# Substitutions in a minibinder against streptomycin 6-kinase

The target is streptomycin 6-kinase from Rhodobacterales.

Target sequence: MEGHVKPPEDVLAAFRVMAPEWIATTAIASLWKVSRAGGGAAVLKYYGARGMGSEADGFRFLQAAPEDCAARVYGLRPDAALIEWLEGPSLADLAIAGEDETAARELVRVASGLHPGTGQAPEGYPRLEDRFDALFHLKPAPSCAAGDKAAIAACQTLACELLNTQIDVRPLHGDLHHGNVMKTPRGYCAFDAKGIVGERTYELANAFRHPYGNPDLTRDPRRIGMLADLWSVGFAVDRQRLLQWAAVKCALSIAWRSKGRLAQDDELDLLAALLSCATGQDLSRV

Starting binder: DDDDDDDEDMEDLRELKEAMREFLEDNDDDSDDNRAEARELIRRWNRLLLRVLKNRDDLDDDEARLLAEARRLLFRIIKRFMGDDDDDDDRPR

This is the structural model for those sequences.
Amino acid sequence: MEGHVKPPEDVLAAFRVMAPEWIATTAIASLWKVSRAGGGAAVLKYYGARGMGSEADGFRFLQAAPEDCAARVYGLRPDAALIEWLEGPSLADLAIAGEDETAARELVRVASGLHPGTGQAPEGYPRLEDRFDALFHLKPAPSCAAGDKAAIAACQTLACELLNTQIDVRPLHGDLHHGNVMKTPRGYCAFDAKGIVGERTYELANAFRHPYGNPDLTRDPRRIGMLADLWSVGFAVDRQRLLQWAAVKCALSIAWRSKGRLAQDDELDLLAALLSCATGQDLSRV
Amino acid sequence: DDDDDDDEDMEDLRELKEAMREFLEDNDDDSDDNRAEARELIRRWNRLLLRVLKNRDDLDDDEARLLAEARRLLFRIIKRFMGDDDDDDDRPR
Repeated sequence: MEGHVKPPEDVLAAFRVMAPEWIATTAIASLWKVSRAGGGAAVLKYYGARGMGSEADGFRFLQAAPEDCAARVYGLRPDAALIEWLEGPSLADLAIAGEDETAARELVRVASGLHPGTGQAPEGYPRLEDRFDALFHLKPAPSCAAGDKAAIAACQTLACELLNTQIDVRPLHGDLHHGNVMKTPRGYCAFDAKGIVGERTYELANAFRHPYGNPDLTRDPRRIGMLADLWSVGFAVDRQRLLQWAAVKCALSIAWRSKGRLAQDDELDLLAALLSCATGQDLSRV
Repeated sequence: DDDDDDDEDMEDLRELKEAMREFLEDNDDDSDDNRAEARELIRRWNRLLLRVLKNRDDLDDDEARLLAEARRLLFRIIKRFMGDDDDDDDRPR
């Protein structure tokens, strides 16, 4: 059984890397830990003839970001990318180990560093609004609880309002959270960007769902409030709007897993908590 | 005593890393069974991470490398099975 076709020798030679060790295969690429000729490790992402597709936008975002908050992109070819190997720990590790507030402070520092001032937004990034189709097309299954139907409907309305009123539109990492921020010799750096253009407030929305697999932490209204307080101040965004984006992002993730029809989902309780935390400022009008 | 616990933690980490690697090699969709197995692997990581990071002063280079490699596999499992990929046209499924 040969499920791991190694990268071609010409790709390895072009990047001056050797000794590929398989990490994972995605729908469009295989990932390999490689040794660099100058020493140290890197990640080789091999796409083959199909190319990178939309993943090229993420690499472009990281290349444009300051090196003290983003993983280095060592090289790009039409069929492959070579990216910095990040040792960690991750901010998810810190949060799991009881250092959640420390992780949150580092996350907002990284998020702020990714957005250094008011430079012109580069053209060609996919738009944030184009990623919300799954939420707008989500329908309840007959078994869907009434409260869950109401929460999703509220998030569909809210997402429409947020997307139509976007402010401070710029290139975003687009998938920032505890699990893709890792310690490096330069400090904590983000990796695995999507590269989208949208409202700056959205950048921290997904992080309310993380570290994944820790529901006692992520569903706690006191933790949600602490994150909203800390991130709204540290990232200079509106607290209520941040919580609204967090709720609709959580709903979007539920919609992706539901594949068009919602019955139940492990994050419906988180969605309810996020909506509750946002309710006292604006969601009561939904 | 204390040394035995540390050695057991590193053996558990090697076993978890291999289990995550095998899981990623063998599966191709986010079925209910695969999501359940992914959740179990994440629970194993959370428990093991607490033992490794809270009960140890330092990791040597080989231990840190093992942890970094396992963390990368965990990242791929979470991304594939927990709904963190938002590109509909190229989304792995």

All structures and binding changes here are computational predictions, not experimental observations.

## R21->Q + G83->D

The starting binder is the first template. Its R21, on helix 1, rests against target W22 and hydrogen-bonds to its backbone, while loop residue G83 grazes target R209, S253, W256 and R257.

Predicted binding is much weaker. Q21 still touches W22 but has no hydrogen bond. D83 lands near target D175, and binder M82 and D84 lose their bonds to R209. Charge repulsion and a disturbed loop are plausible causes.

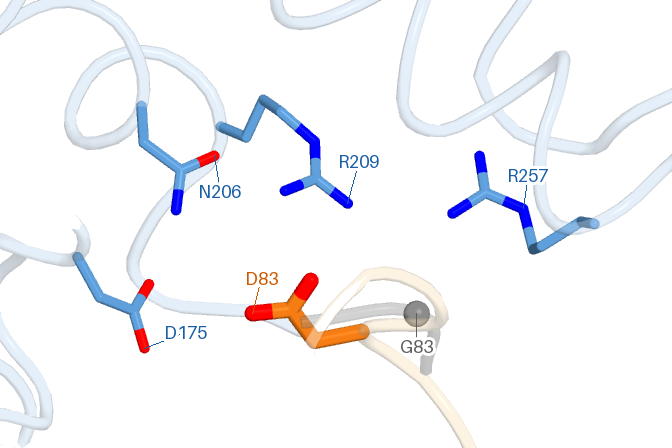
G83->D near target D175, R209 and R257, with the old side chain gray, the new one orange and target residues blue. These views use one predicted model apiece and draw its polar contacts as dashes; only those that persist from model to model count as bonds in the text.

## N46->I + R71->N

Binder N46, on helix 2, hydrogen-bonds to the backbone of target G213. R71, on helix 3, bonds to the target's E87 backbone, salt-bridges to D93 and contacts M182.

This pair is predicted to be severely damaging, and the mutant cannot be placed reliably. Isoleucine has no side-chain hydrogen-bonding group and asparagine is short and neutral, so two polar anchors probably disappear together.

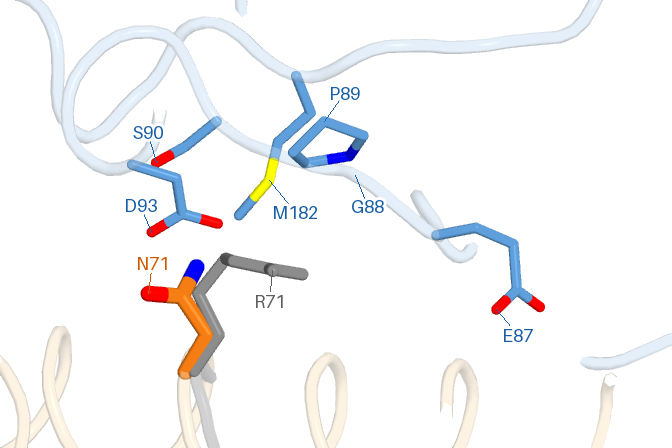
R71->N overlaid on the template's pose, near target E87, D93 and M182.

## R65->V + R72->E

On binder helix 3, R65 only brushes target K33, while R72 lies against target W85.

Predicted affinity decreases sharply. V65 remains peripheral, and E72 contacts target I23 instead of W85. Position 72 is the likelier culprit, since glutamate brings a carboxylate to a hydrophobic patch and has less reach than arginine for keeping its charge in water.

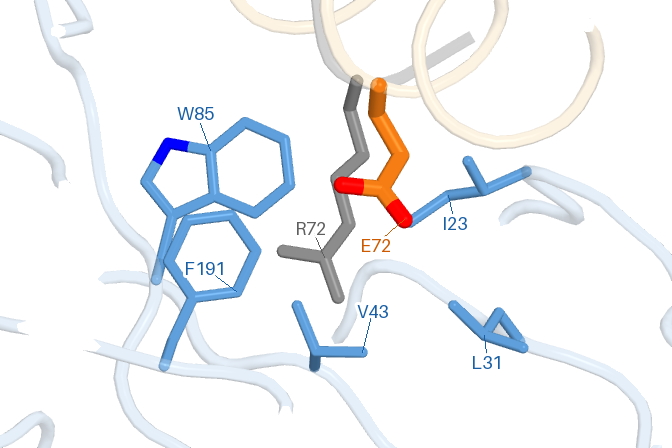
R72->E among target I23, L31, V43, W85 and F191.

## A68->K + R91->V

Binder A68 sits on helix 3 at the edge of target W85 and E87. R91, in the tail, leans on target W256.

The predicted effect is strongly negative, with no dependable bound arrangement to inspect. Lysine may crowd a spot suited to a small residue, or the tail contact may matter, but the cause is unresolved.

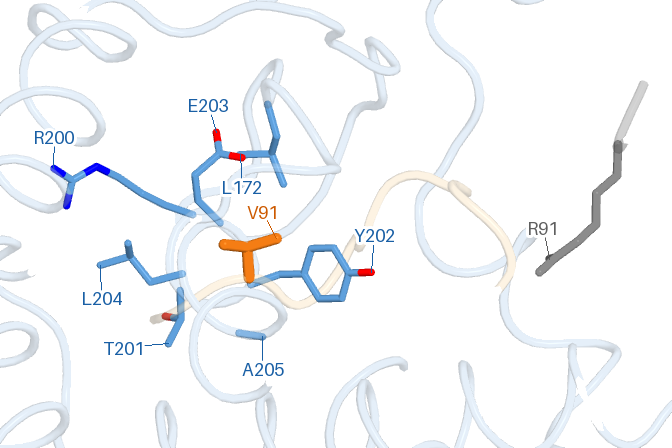
R91->V overlaid on the template's pose, with target L172 and R200 through A205.

## R21->F + D84->E

Binder R21 touches target W22 and bonds to its backbone, and loop residue D84 forms a salt bridge with target R209.

The combination is predicted to be harmful. F21 retains the W22 contact without the hydrogen bond. E84 keeps the bridge and adds a bond to target N206, but also approaches target D175. The missing bond or the neighboring acid could outweigh that gain.

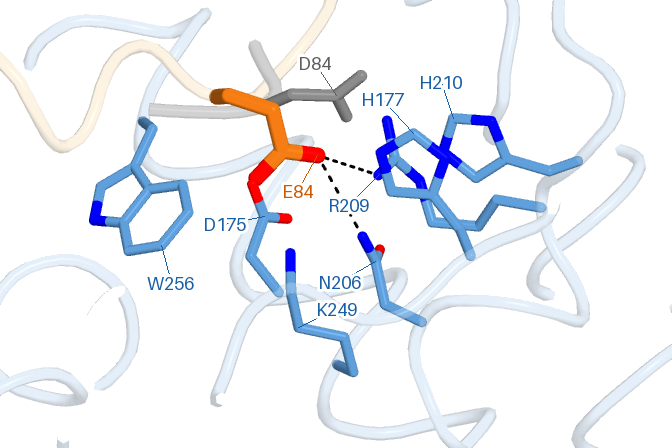
D84->E with target D175, H177, N206 and R209.

## R21->Q + R76->L

Binder R21, the partner of target W22, now changes alongside R76. This helix 3 arginine contacts target A24 and L31 and lies near the positive charge of target K45.

Predicted affinity increases, and this mutant becomes the template. Q21 stays against W22 and bonds to the backbone of target I23. L76 keeps the L31 contact without bringing a charge, which probably suits that nonpolar surface, although binder K79 now sits near K45. Neither substitution is tested alone, so the gain belongs to the pair.

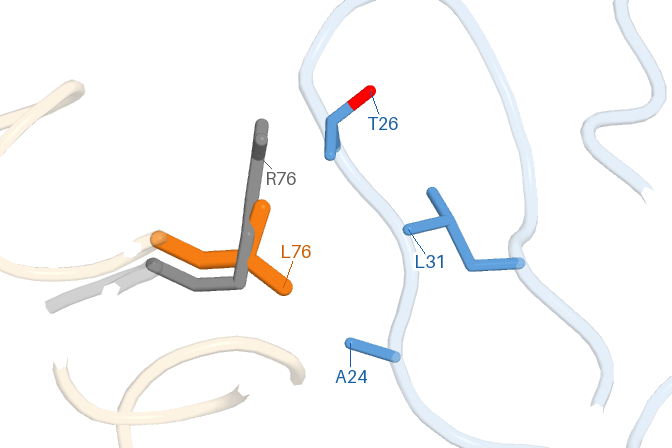
R76->L beside target A24, T26 and L31.

## D30->H + I78->M

Binder loop residue D30 holds target K259 through a salt bridge and a backbone hydrogen bond. I78, on helix 3, sits against target Y212.

Predicted binding is weaker. H30 hardly reaches K259, while M78 still meets Y212. The loosened loop may contribute, or flexible methionine may fit the ring less well than branched isoleucine.

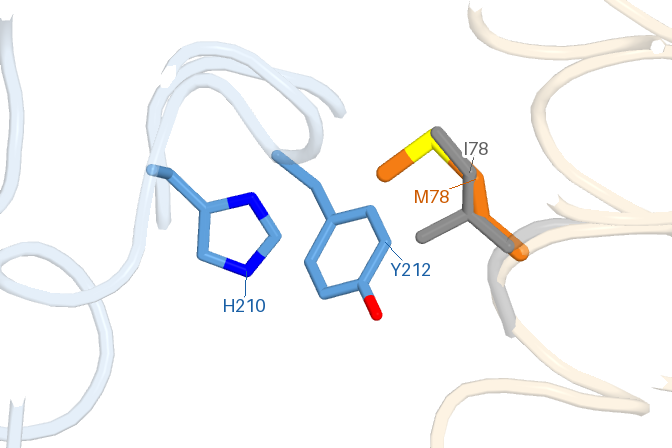
I78->M next to target H210 and Y212.

## D30->N + D85->S

Two binder loop acids become neutral: D30, which pairs with target K259, and D85, which lies near the like-charged target D175.

The change is predicted to be tolerated, with no clear gain, so the template stays. N30 keeps the backbone bond to K259, and S85 only skims target K194 and W256. Either the salt bridge matters little or relief of repulsion offsets its loss.

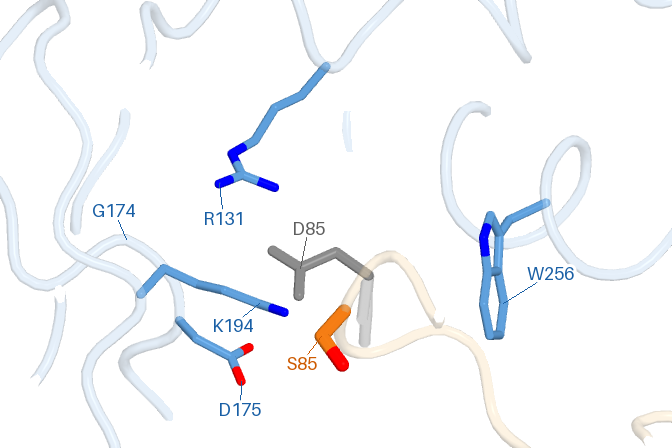
D85->S near target D175, K194 and W256.

## D30->E + D85->N

The same binder positions change, with D30 starting against target K259 and D85 near target D175.

Predicted affinity is essentially unchanged, and neither substitution is kept. E30 preserves the salt bridge, and N85 hydrogen-bonds to target K194. These loop sites seem to accept several polar side chains, perhaps because water competes for their contacts.

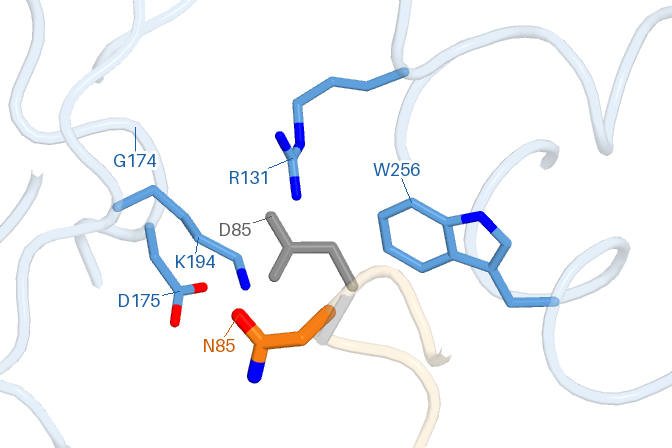
D85->N with target R131, D175, K194 and W256.

## L50->A + R71->H

Binder L50, on helix 2, contacts target I96, while R71 engages the target's E87 backbone, D93 and M182.

The pair is predicted to be very harmful, and no trustworthy pose emerges. Alanine offers less hydrophobic surface, and histidine lacks arginine's reach and dependable charge. Together with the R71->N mutant, this suggests that R71 is an anchor, though each carries a second substitution.

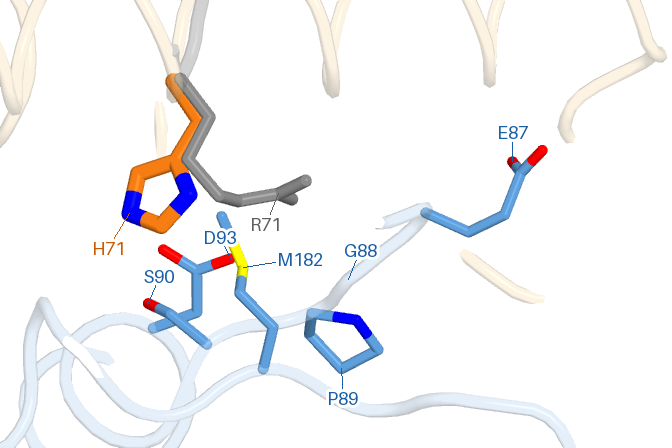
R71->H overlaid on the template's pose, beside target E87, D93 and M182.

## R72->I + F75->H

In the current template, binder R72 touches target V43. F75, one helical turn along, contacts target N180, F191 and D192.

This mutant is predicted to be advantageous and becomes the new template. I72 nestles against target I23 and W85, while H75 keeps the F191 contact and hydrogen-bonds to N180 and D192. Both plausibly help: isoleucine matches a hydrophobic patch, and histidine supplies a ring that can also satisfy polar neighbors.

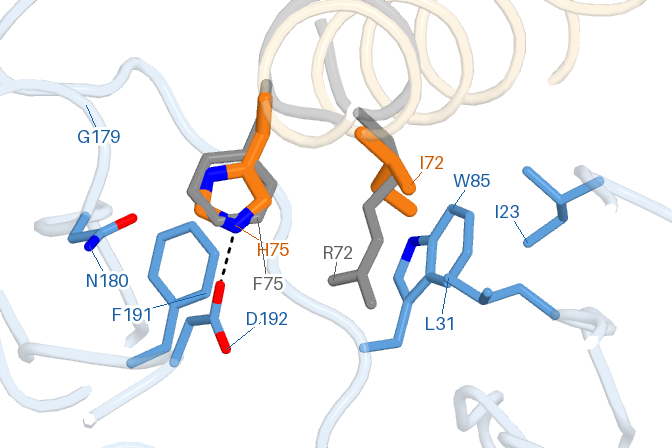
R72->I + F75->H with target I23, W85, N180, F191 and D192.

## L24->K + R71->K

Binder L24, on helix 1, has only marginal contact with target T25. R71 still links target E87, D93 and M182.

The predicted effect is negative. K24 stays marginal, and K71 keeps the E87 bond and D93 bridge but loses M182. Binder I78 also leaves target Y212, and binder K79 loses a bridge to target E55. Charge alone seems insufficient at 71, where arginine's broad tip may help seat the helix.

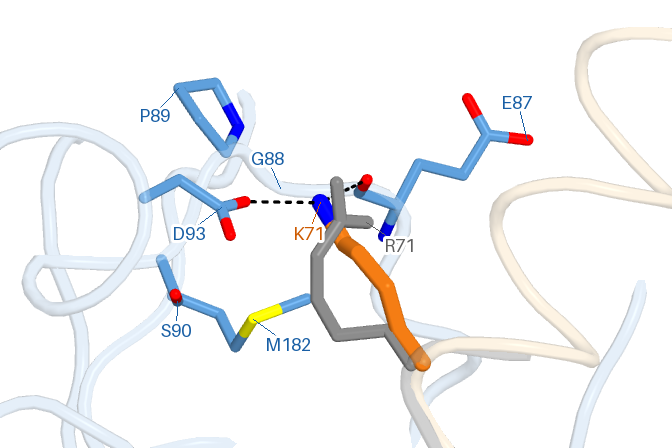
R71->K among target E87, P89, D93 and M182.

## D28->R + R80->N

Binder loop residue D28 touches target A27, whereas R80, on helix 3, has no lasting target contact.

Predicted binding is about the same, and the template is retained. Neither new side chain engages the target consistently, suggesting that these positions contribute little.

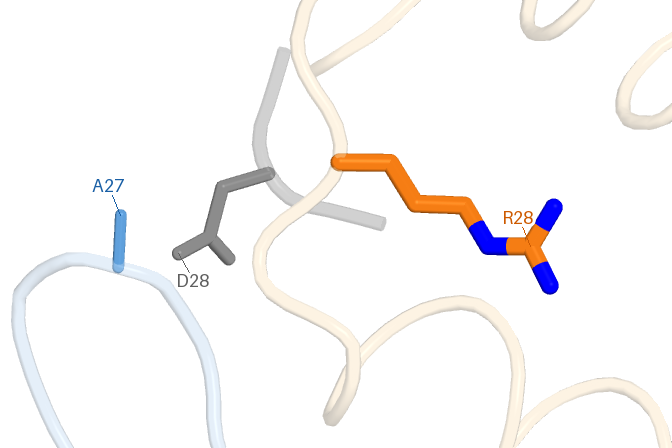
D28->R with target A27.

## I42->K + L50->W

Both residues are on binder helix 2, with I42 against target Y212 and L50 against target I96 and A97.

Predicted affinity decreases steeply. K42 hydrogen-bonds to the Y212 backbone and target N214, but W50 makes only glancing contact with A97. Binder R35 also loses its hold on target R257. The new bonds apparently cannot replace the hydrophobic packing, and tryptophan may be too bulky here.

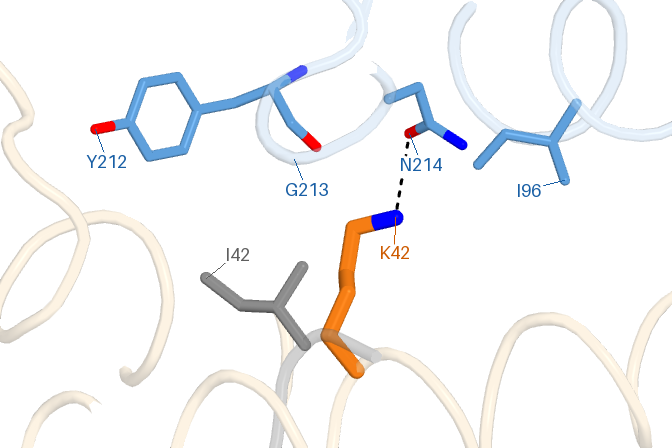
I42->K near target I96, Y212, G213 and N214.

## L50->V + D85->E

Binder L50 covers target I96 and A97, and in this template D85 salt-bridges to target K194.

The pair is predicted to be harmless but brings no benefit, so it is not carried forward. V50 just reaches I96, and E85 loses the bridge. Neither original contact looks essential, which casts further suspicion on R71->H in the earlier L50->A mutant.

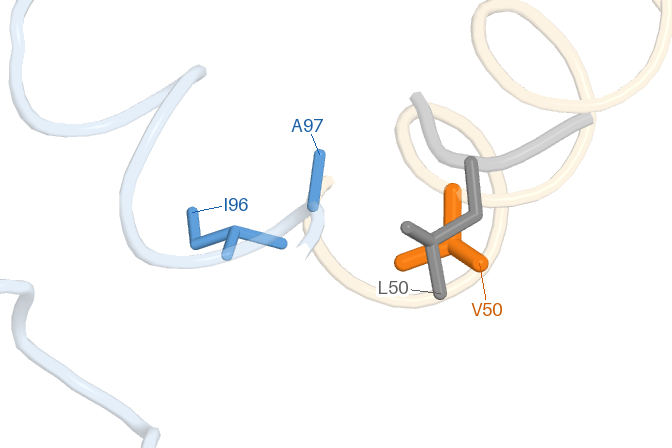
L50->V beside target I96 and A97.

## R35->K + L49->H

On binder helix 2, R35 lies along target R257 and bonds to its backbone. L49 contacts target D93 and I96.

These substitutions are predicted to be damaging. K35 scarcely contacts R257, H49 keeps D93 but loses I96, and binder N46 no longer bonds to target G213. Helix 2 probably loosens at several points, and either substitution could be responsible.

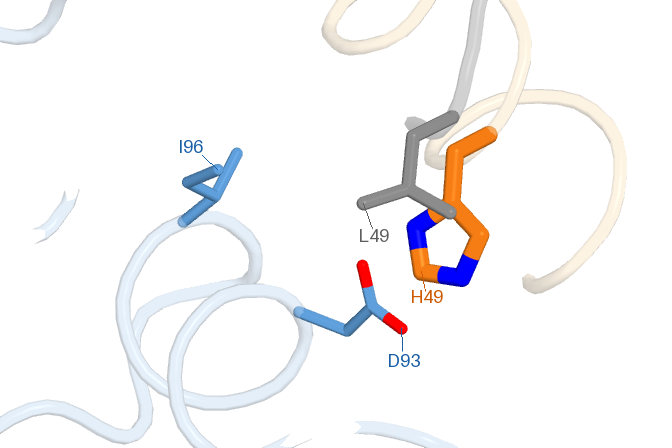
L49->H next to target D93 and I96.

## D30->N + L49->I

Binder D30 forms its salt bridge with target K259, and L49 rests on target D93 and I96.

The predicted effect is neutral, leaving the template in place. N30 makes a backbone bond to K259, I49 keeps I96, and binder L53 picks up the D93 contact. Compared with the histidine mutant, this suggests that an aliphatic side chain against I96 is what position 49 needs.

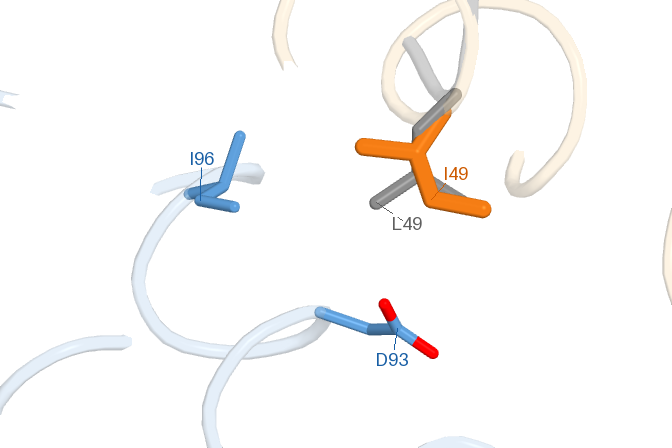
L49->I with target D93 and I96.

## The resulting design and what the predictions favor

The best design carries R21->Q + R72->I + F75->H + R76->L, and its predicted binding is much stronger than the starting binder's, with a confidently modelled interface.

Final sequence: DDDDDDDEDMEDLRELKEAMQEFLEDNDDDSDDNRAEARELIRRWNRLLLRVLKNRDDLDDDEARLLAEARILLHLIIKRFMGDDDDDDDRPR

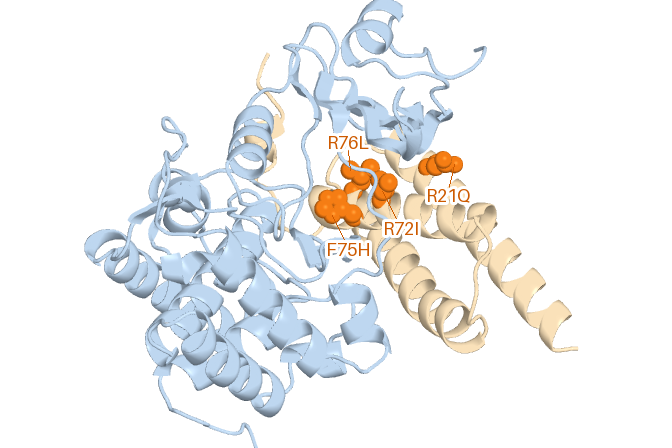
The whole final complex, with the target pale blue, the binder pale orange and side chains that differ from the start as orange spheres.

The predictions favor a helix 3 that matches the target patch by patch, although every lesson here is inferred from paired substitutions. Arginine is preferred at binder position 71, reaching target E87, D93 and M182 at once. Aliphatic residues suit 72 and 76, facing target I23, W85 and L31, and a hydrogen-bonding ring suits 75, beside target N180 and D192.

Around that core, the favored binder keeps I42 and I78 against target Y212 and leucine or isoleucine at 49 against target I96. Binder Q21, R35 and N46 bond to the target backbone, and the M82–G83–D84 loop grips target R209. Binder positions 28, 80 and 85 look permissive, 30 accepts asparagine or glutamate, and 50 accepts valine.

The predictions argue against replacing binder R71, placing acids at 72 or 83, introducing lysine at 42 or 68, or putting tryptophan at 50. They also caution against trading good hydrophobic packing for extra hydrogen bonds.